Client: What is the target, and where does the binder sit on it?

Consultant: It is an HPr-related protein of the phosphotransferase system, from Eubacteriales. The modelled site is mostly helical, with exposed hydrophobic side chains among polar ones.

Client: Here is the target sequence: MKTLTARIKVPEGLHVKPASKIFMEARKYGCRITAFGSERQADCKNIMELLSLEAAFGEELRFEFDGAGEEKAREAFKLLLRET

And the starting nanobody, numbered sequentially rather than by an antibody scheme: QVQLQESGGGLVQPGGSLRLSCSASGSDFSILGAGWYRQALGKQRELVANIIGEDFTIYIDSVKGRFTISRDNAKNMVYLQMNSLKPEDTAVYFCNADIRYPSSSGGFEEYWGQGTQVTVSS

Modelled complex:
């Protein structure tokens, strides 16, 4: 299992556009990818769960990558979340 | 409970078109998001397209420009227009929807249809 912490940098928070980028990236990998917010978690392969996090601007999310391709998935998310 | 039913599958020649329909039936619900997935023989189910809310759409690269997802809120229908079909599009196509009931405390439930076969062959 690999982990990554990232801060939401979009002023509107984790709305449909940044959430869709996370969703589409997650589907490239066989591992389980889970995002943890302050009160909820989301399967990154389910865009409605990602939106349900309601993550605000500046909020930190923790990601867990567990399974096939977890290292590559973590590195891809590190780049993706730099400018989300 | 909501039920999803696909229709419009069939056999078509390469380059042909099909329009898939997904009917959501039940009492007092709303569709937050919907999608089409497909599963070819011996492969895992994969995303084809999603629509979130009224008009935010997502497509996988292999169908972009050929397939169009849409919805009709008044009829609780979700559609997939498939143009320029190729043999590699052959699969069972599943409708998926995230459903909210007025009684749910801000939650939603995921539903799947039974699937409709699309076969692209000469």
């Amino acid at each position: 299992m690999k982990t990554l912490t990232a801060r939401i940098k979009v002023p509107e928070g984790l709305h449909v556009k940044p959430a869709s980028k996370i969703f589409m990236e997650a589907r490239k990998y066989g591992c389980r990818i889970t995002a943890f917010g302050s009160e909820r978690q989301a399967d990154c392969k389910n865009i409605m769960e990602l939106l349900s996090l309601e993550a605000a601007f500046g909020e930190e999310l923790r990601f867990e990558f567990d399974g096939a391709g977890e290292e590559k998935a973590r590195e891809a998310f590190k780049l993706l979340l730099r400018e989300t | 409970q909501v039920q999803l039913q696909e229709s419009g599958g069939g056999l078509v020649q390469p380059g042909g078109s099909l329009r898939l329909s997904c009917s959501a039936s039940g009492s007092d619900f709303s569709i937050l998001g919907a999608g089409w997935y497909r599963q070819a023989l011996g492969k895992q189910r994969e995303l084809v397209a999603n629509i979130i809310g009224e008009d935010f759409t997502i497509y996988i690269d292999s169908v972009k420009g050929r397939f169009t997802i849409s919805r009709d809120n008044a009829k609780n229908m979700v559609y997939l227009q498939m143009n320029s079909l190729k043999p590699e599009d052959t699969a069972v196509y599943f409708c998926n929807a995230d459903i909210r009931y007025p009684s749910s405390s801000g939650g939603f439930e995921e539903y799947w249809g039974q699937g409709t076969q699309v076969t692209v062959s000469s």

Consultant: All the structures and gains or losses in binding discussed here are computed, not measured. Each candidate is compared with the running best, initially your starting nanobody.

Client: What about p.Asn50Phe in CDR2? The binder's asparagine only grazes target Phe23.

Consultant: It is predicted to be severely damaging. No reliable pose emerges, possibly because there is too little room for a bulky ring.

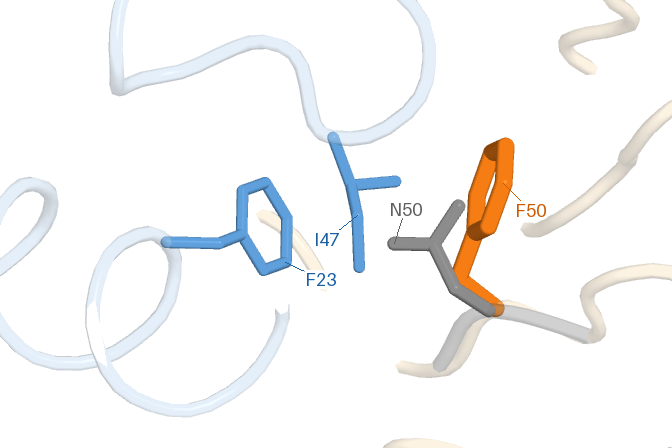
The change p.Asn50Phe, overlaid on the earlier pose near Phe23 and Ile47, with the old side chain gray, the new orange and target residues blue. These views use one predicted model apiece and draw its polar contacts as dashes; some don't hold up in repeat predictions, and the text doesn't count them.

Client: And p.Phe56Met? This CDR2 ring rests against target Val16, Lys17 and Ser20.

Consultant: Predicted binding is much weaker, with no dependable placement. Methionine is hydrophobic too, but its flexible chain may be a poor substitute for a broad, flat ring.

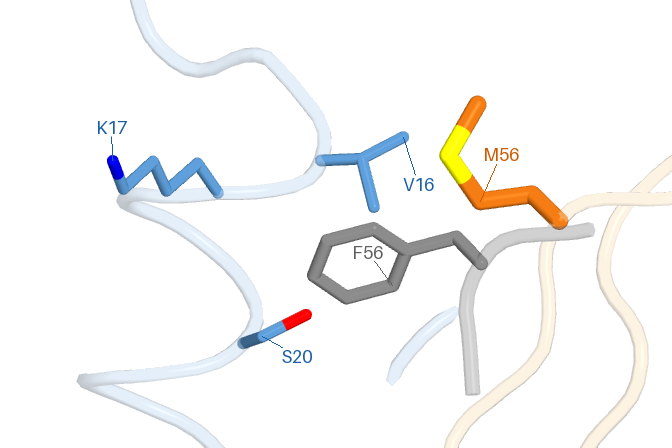
The change p.Phe56Met beside target Val16, Lys17 and Ser20.

Client: How does p.Ile52Val fare? The CDR2 isoleucine packs against target Val16 and Ile47.

Consultant: It comes out ahead in the prediction and becomes the running best. Valine keeps both hydrophobic partners with one carbon fewer, so the contacts don't explain the gain.

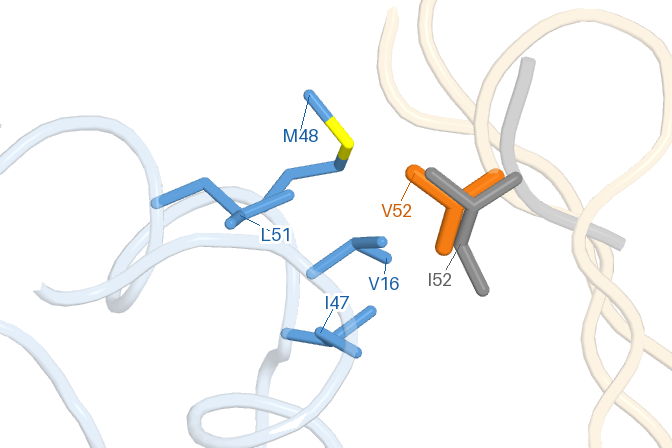
The change p.Ile52Val among target Val16, Ile47, Met48 and Leu51.

Client: Take p.Gly33Ala in CDR1 with p.Asp98Phe in CDR3. The glycine hardly reaches target Met48, while the aspartate lies against it and hydrogen-bonds to target Asn46.

Consultant: The pair is predicted to be advantageous, and both changes carry forward. Ala33 now packs against Met48, and Phe98 against Asn46 and Met48, though binder Phe108 loses target Glu49. Extra nonpolar cover for the methionine plausibly outweighs the lost hydrogen bond, but neither change can take sole credit.

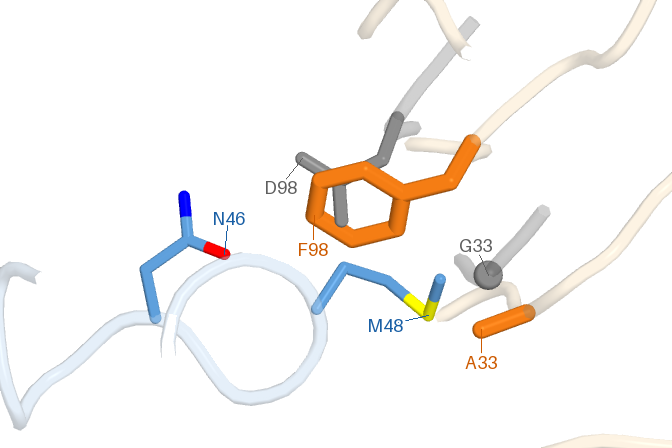
The changes p.Gly33Ala and p.Asp98Phe by target Asn46 and Met48.

Client: What of p.Tyr59Lys, where the CDR2 tyrosine just brushes target Met24?

Consultant: It is predicted to be tolerated, without a gain, so Tyr59 stays. Lysine is equally peripheral, which probably explains why the added charge matters little.

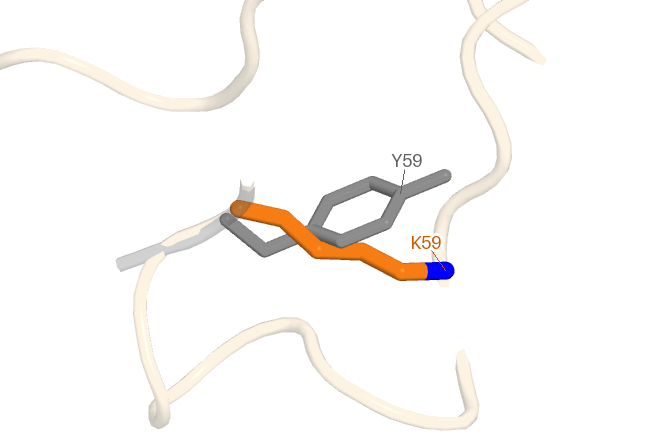
The change p.Tyr59Lys, with no target residue near enough to draw.

Client: Suppose we reverse an earlier change with p.Val52Ile. The valine touches target Val16 and Ile47.

Consultant: The predicted effect is neutral, and Val52 remains. Isoleucine meets the same residues. Valine's earlier advantage may depend on the surrounding binder residues, which now differ.

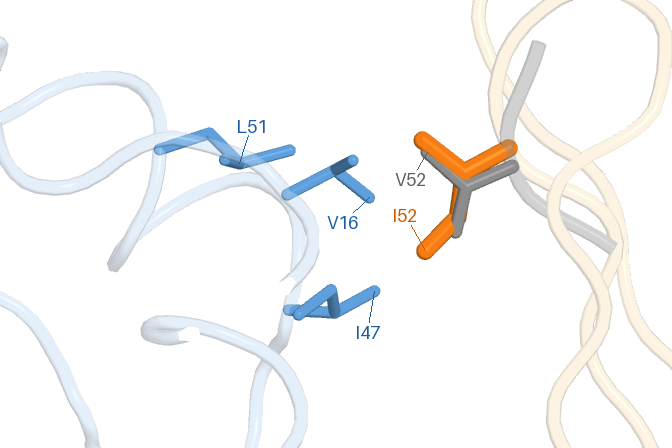
The change p.Val52Ile near target Val16, Ile47 and Leu51.

Client: How about p.Phe108Met? That CDR3 ring leans on target Met48.

Consultant: This candidate underperforms badly in silico. The pose shifts, leaving Met108 only skimming target Leu51, Ser52 and Glu54. Binder Phe56 loses Lys17, and Phe98 loses Asn46. A rigid ring here may help hold the whole binder in place.

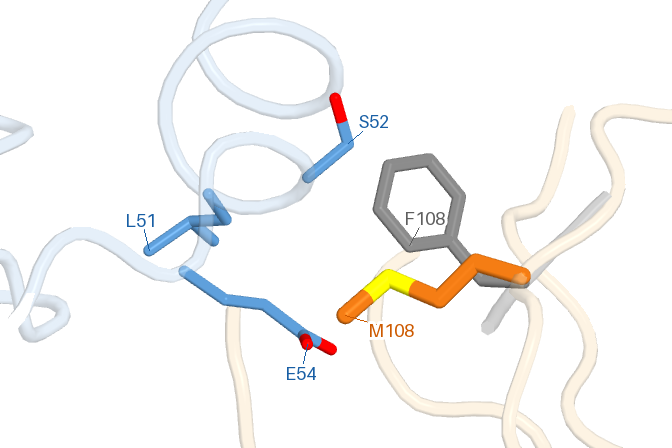
The change p.Phe108Met near target Leu51, Ser52 and Glu54, with the old binder overlaid on the new pose.

Client: And p.Phe108Trp, replacing the same ring on target Met48?

Consultant: Predicted binding is stronger, making this the running best. Tryptophan keeps Met48, reaches target Glu49 and hydrogen-bonds to target Ser52. Its larger ring system and NH donor seem suited to a spot where hydrophobic and polar surfaces meet.

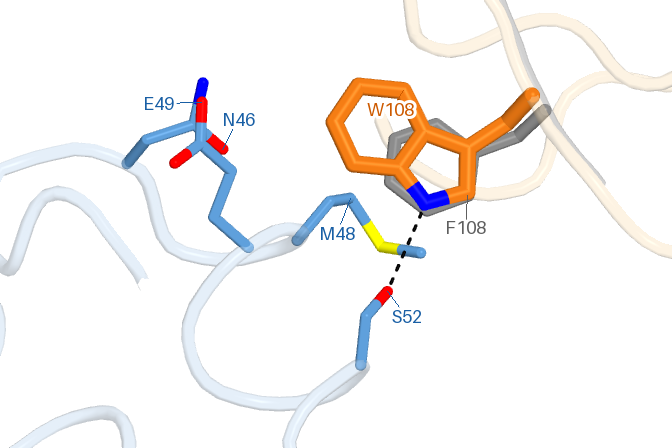
The change p.Phe108Trp with target Asn46, Met48, Glu49 and Ser52.

Client: What happens with p.Val52Ile plus p.Phe98Asp? The valine contacts target Val16 and Ile47, and the phenylalanine target Asn46 and Met48.

Consultant: The predicted effect is strongly negative, and no credible pose is found. Since Ile52 is tolerated in an earlier candidate, I suspect the loss of the ring on Met48, though this pair doesn't isolate it.

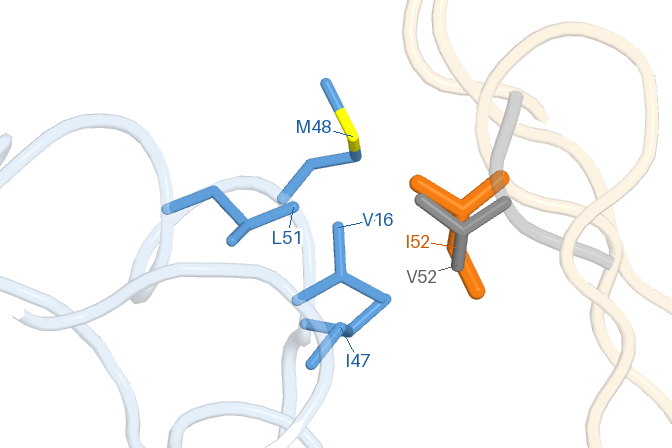
The p.Val52Ile part of the pair, near target Val16, Ile47, Met48 and Leu51.

Client: Consider p.Phe56Tyr with p.Ile58Gly, both in CDR2. The ring covers target Val16, Lys17 and Ser20, and the isoleucine target Ser20, Phe23 and Met24.

Consultant: They come out far behind in the prediction. Tyr56 loses Ser20, and Gly58 scarcely reaches Met24. Binder Ala33 leaves Met48 and Trp108 loses its hydrogen bond, although Tyr37 gains target Arg27 and Phe98 gains Ile47. Glycine probably leaves a hydrophobic patch uncovered, but the tyrosine could contribute too.

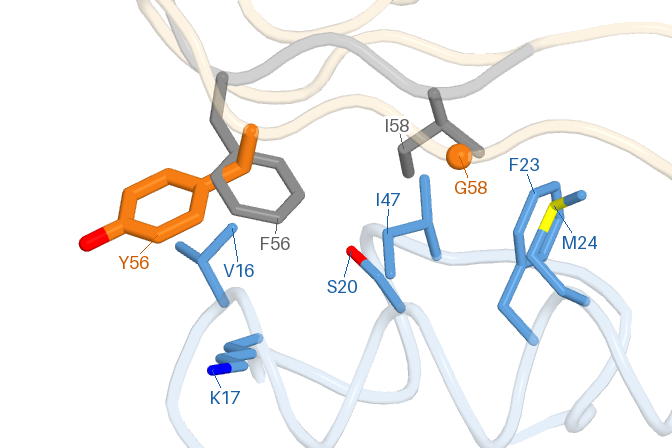
The changes p.Phe56Tyr and p.Ile58Gly facing target Val16, Lys17, Ser20, Phe23, Met24 and Ile47.

Client: What about p.Phe98Leu alone, replacing the ring against target Asn46 and Met48?

Consultant: Predicted binding is far weaker. The binder moves, and Leu98 settles on target Leu51. Binder Asn50 gains Ile47 and Trp108 makes a backbone hydrogen bond to Glu54, but Leu32 loses Met48, and framework Leu47 loses Phe23 and Arg27. Hydrophobicity alone seems insufficient at 98, where the ring's shape may matter.

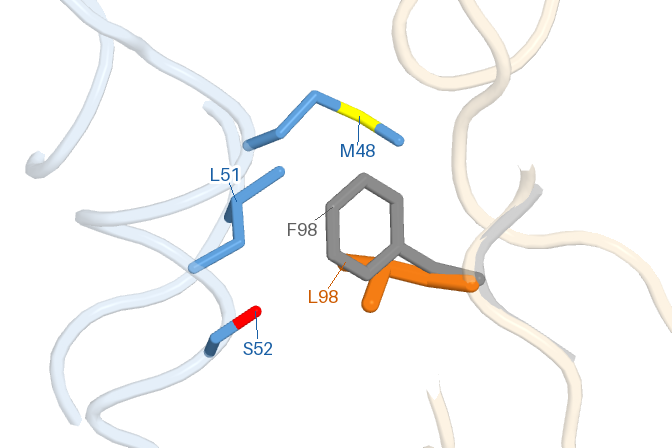
The change p.Phe98Leu near target Met48, Leu51 and Ser52, with the old binder overlaid on the new pose.

Client: How do p.Ile58Leu and p.Glu110Asp fare together? The isoleucine sits on target Ser20, Phe23 and Met24, and the CDR3 glutamate hydrogen-bonds to target Asn46.

Consultant: They are predicted to be very damaging, leaving no trustworthy pose. Leucine branches differently, and aspartate has a shorter reach. Either could spoil the fit, conservative as both look.

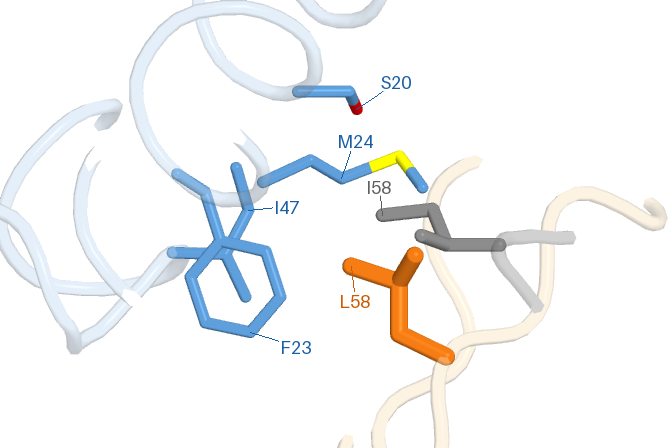
The p.Ile58Leu part of the pair, by target Ser20, Phe23, Met24 and Ile47.

Client: And p.Phe98Asp with p.Trp108Phe? Phe98 touches target Asn46 and Met48, while Trp108 packs against Met48 and Glu49 and hydrogen-bonds to Ser52.

Consultant: This candidate underperforms in silico. Asp98 keeps only Met48, and Phe108 retains the packing without the hydrogen bond, while binder Tyr37 gains target Arg27. Less aromatic cover and the missing bond are plausible causes. Still, the setback is milder than with the other Asp98 pair, so aspartate's cost may depend on context.

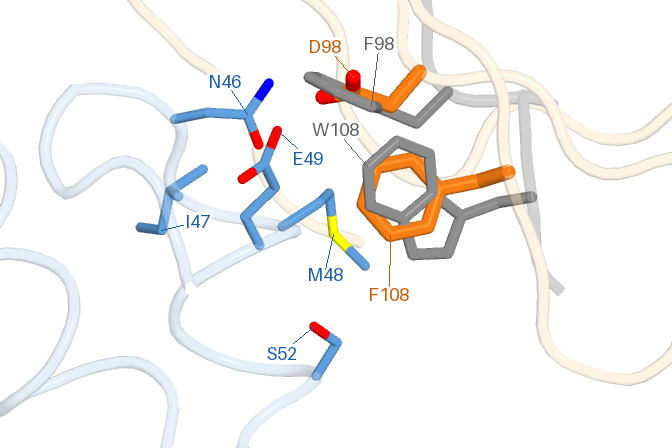
The changes p.Phe98Asp and p.Trp108Phe around target Asn46, Ile47, Met48, Glu49 and Ser52.

Client: What of p.Ala33Met with p.Ile58Leu? The alanine meets target Met48, and the isoleucine target Ser20, Phe23 and Met24.

Consultant: The pair comes out well behind in the prediction, without a convincing pose. Methionine may crowd Met48. Leu58 recurs from another unfavorable pair, which makes it suspect, but it never appears alone.

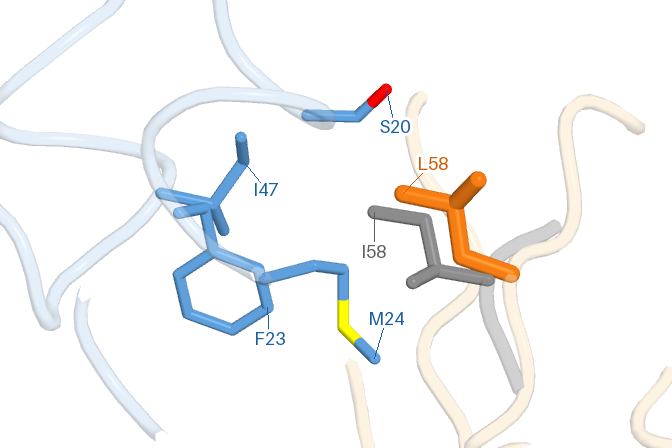
The p.Ile58Leu part of the pair, overlaid on the earlier pose near target Ser20, Phe23, Met24 and Ile47.

Client: How about p.Phe56Ala, at the ring lying on target Val16, Lys17 and Ser20?

Consultant: The predicted effect is sharply negative. Alanine makes only glancing contact with Val16. Taken with the methionine result, this suggests the patch needs a broad aromatic face.

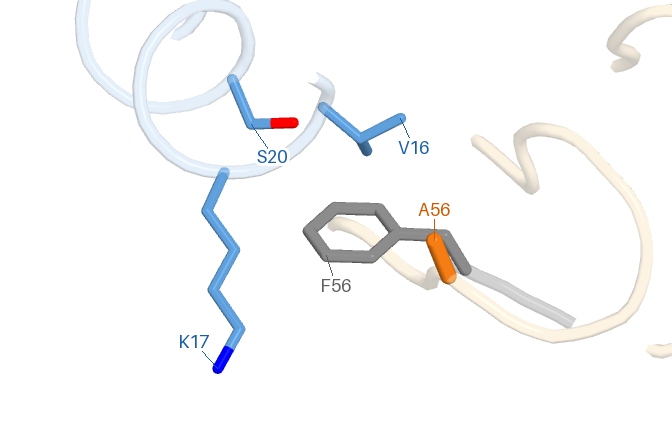
The change p.Phe56Ala opposite target Val16, Lys17 and Ser20.

Client: And p.Leu32Glu with p.Ile58Met? The CDR1 leucine packs against target Met48, and the isoleucine against target Ser20, Phe23 and Met24.

Consultant: Predicted binding is considerably weaker. Glu32 still touches Met48, while Met58 trades Phe23 for Lys21. Binder Tyr37 gains Arg27 and Phe98 gains Ile47, but Ala33 loses Met48, Val52 loses Ile47 and Trp108 loses its hydrogen bond. A charge against methionine and poorer cover of Phe23 could each be responsible.

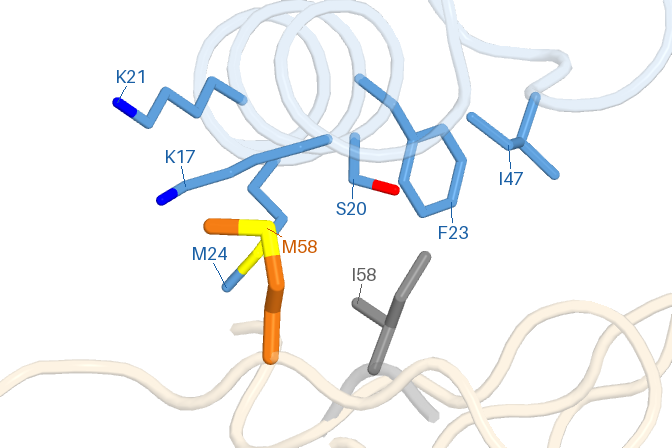
The p.Ile58Met part of the pair, near target Lys17, Ser20, Lys21, Phe23, Met24 and Ile47.

Client: Which design is best overall?

Consultant: The one carrying p.Gly33Ala, p.Ile52Val, p.Asp98Phe and p.Phe108Trp. It far outperforms the start in silico, with a confidently predicted interface.

Its sequence is: QVQLQESGGGLVQPGGSLRLSCSASGSDFSILAAGWYRQALGKQRELVANIVGEDFTIYIDSVKGRFTISRDNAKNMVYLQMNSLKPEDTAVYFCNAFIRYPSSSGGWEEYWGQGTQVTVSS

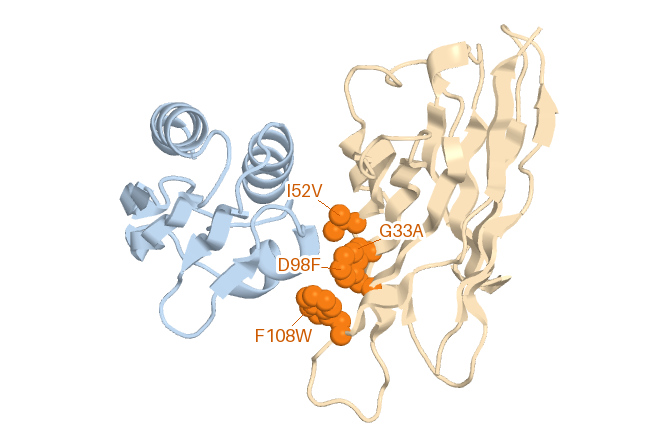
The whole final complex, target pale blue and binder pale orange, with side chains that differ from the start as orange spheres.

Client: So what does this target want from a binder?

Consultant: The predictions favor nonpolar cover around target Met48, supplied by binder Leu32, a small Ala33 and aromatic rings at 98 and 108. Tryptophan is preferred at 108, where it also hydrogen-bonds to target Ser52, while binder Glu110 bonds to target Asn46.

Across the site, they favor valine or isoleucine at 52 against target Val16 and Ile47, phenylalanine at 56 over Val16, Lys17 and Ser20, and isoleucine at 58 on Ser20, Phe23 and Met24. Framework Leu47 adds packing against Phe23, Met24 and Arg27, whereas binder position 59 appears permissive.

They disfavor a bulky ring at binder position 50 and the aliphatic replacements tried for the rings at 56, 98 and 108. Replacing Ile58, putting a charge at 32 or 98, enlarging Ala33 and shortening Glu110 also look risky in the predictions, though that evidence comes only from paired changes.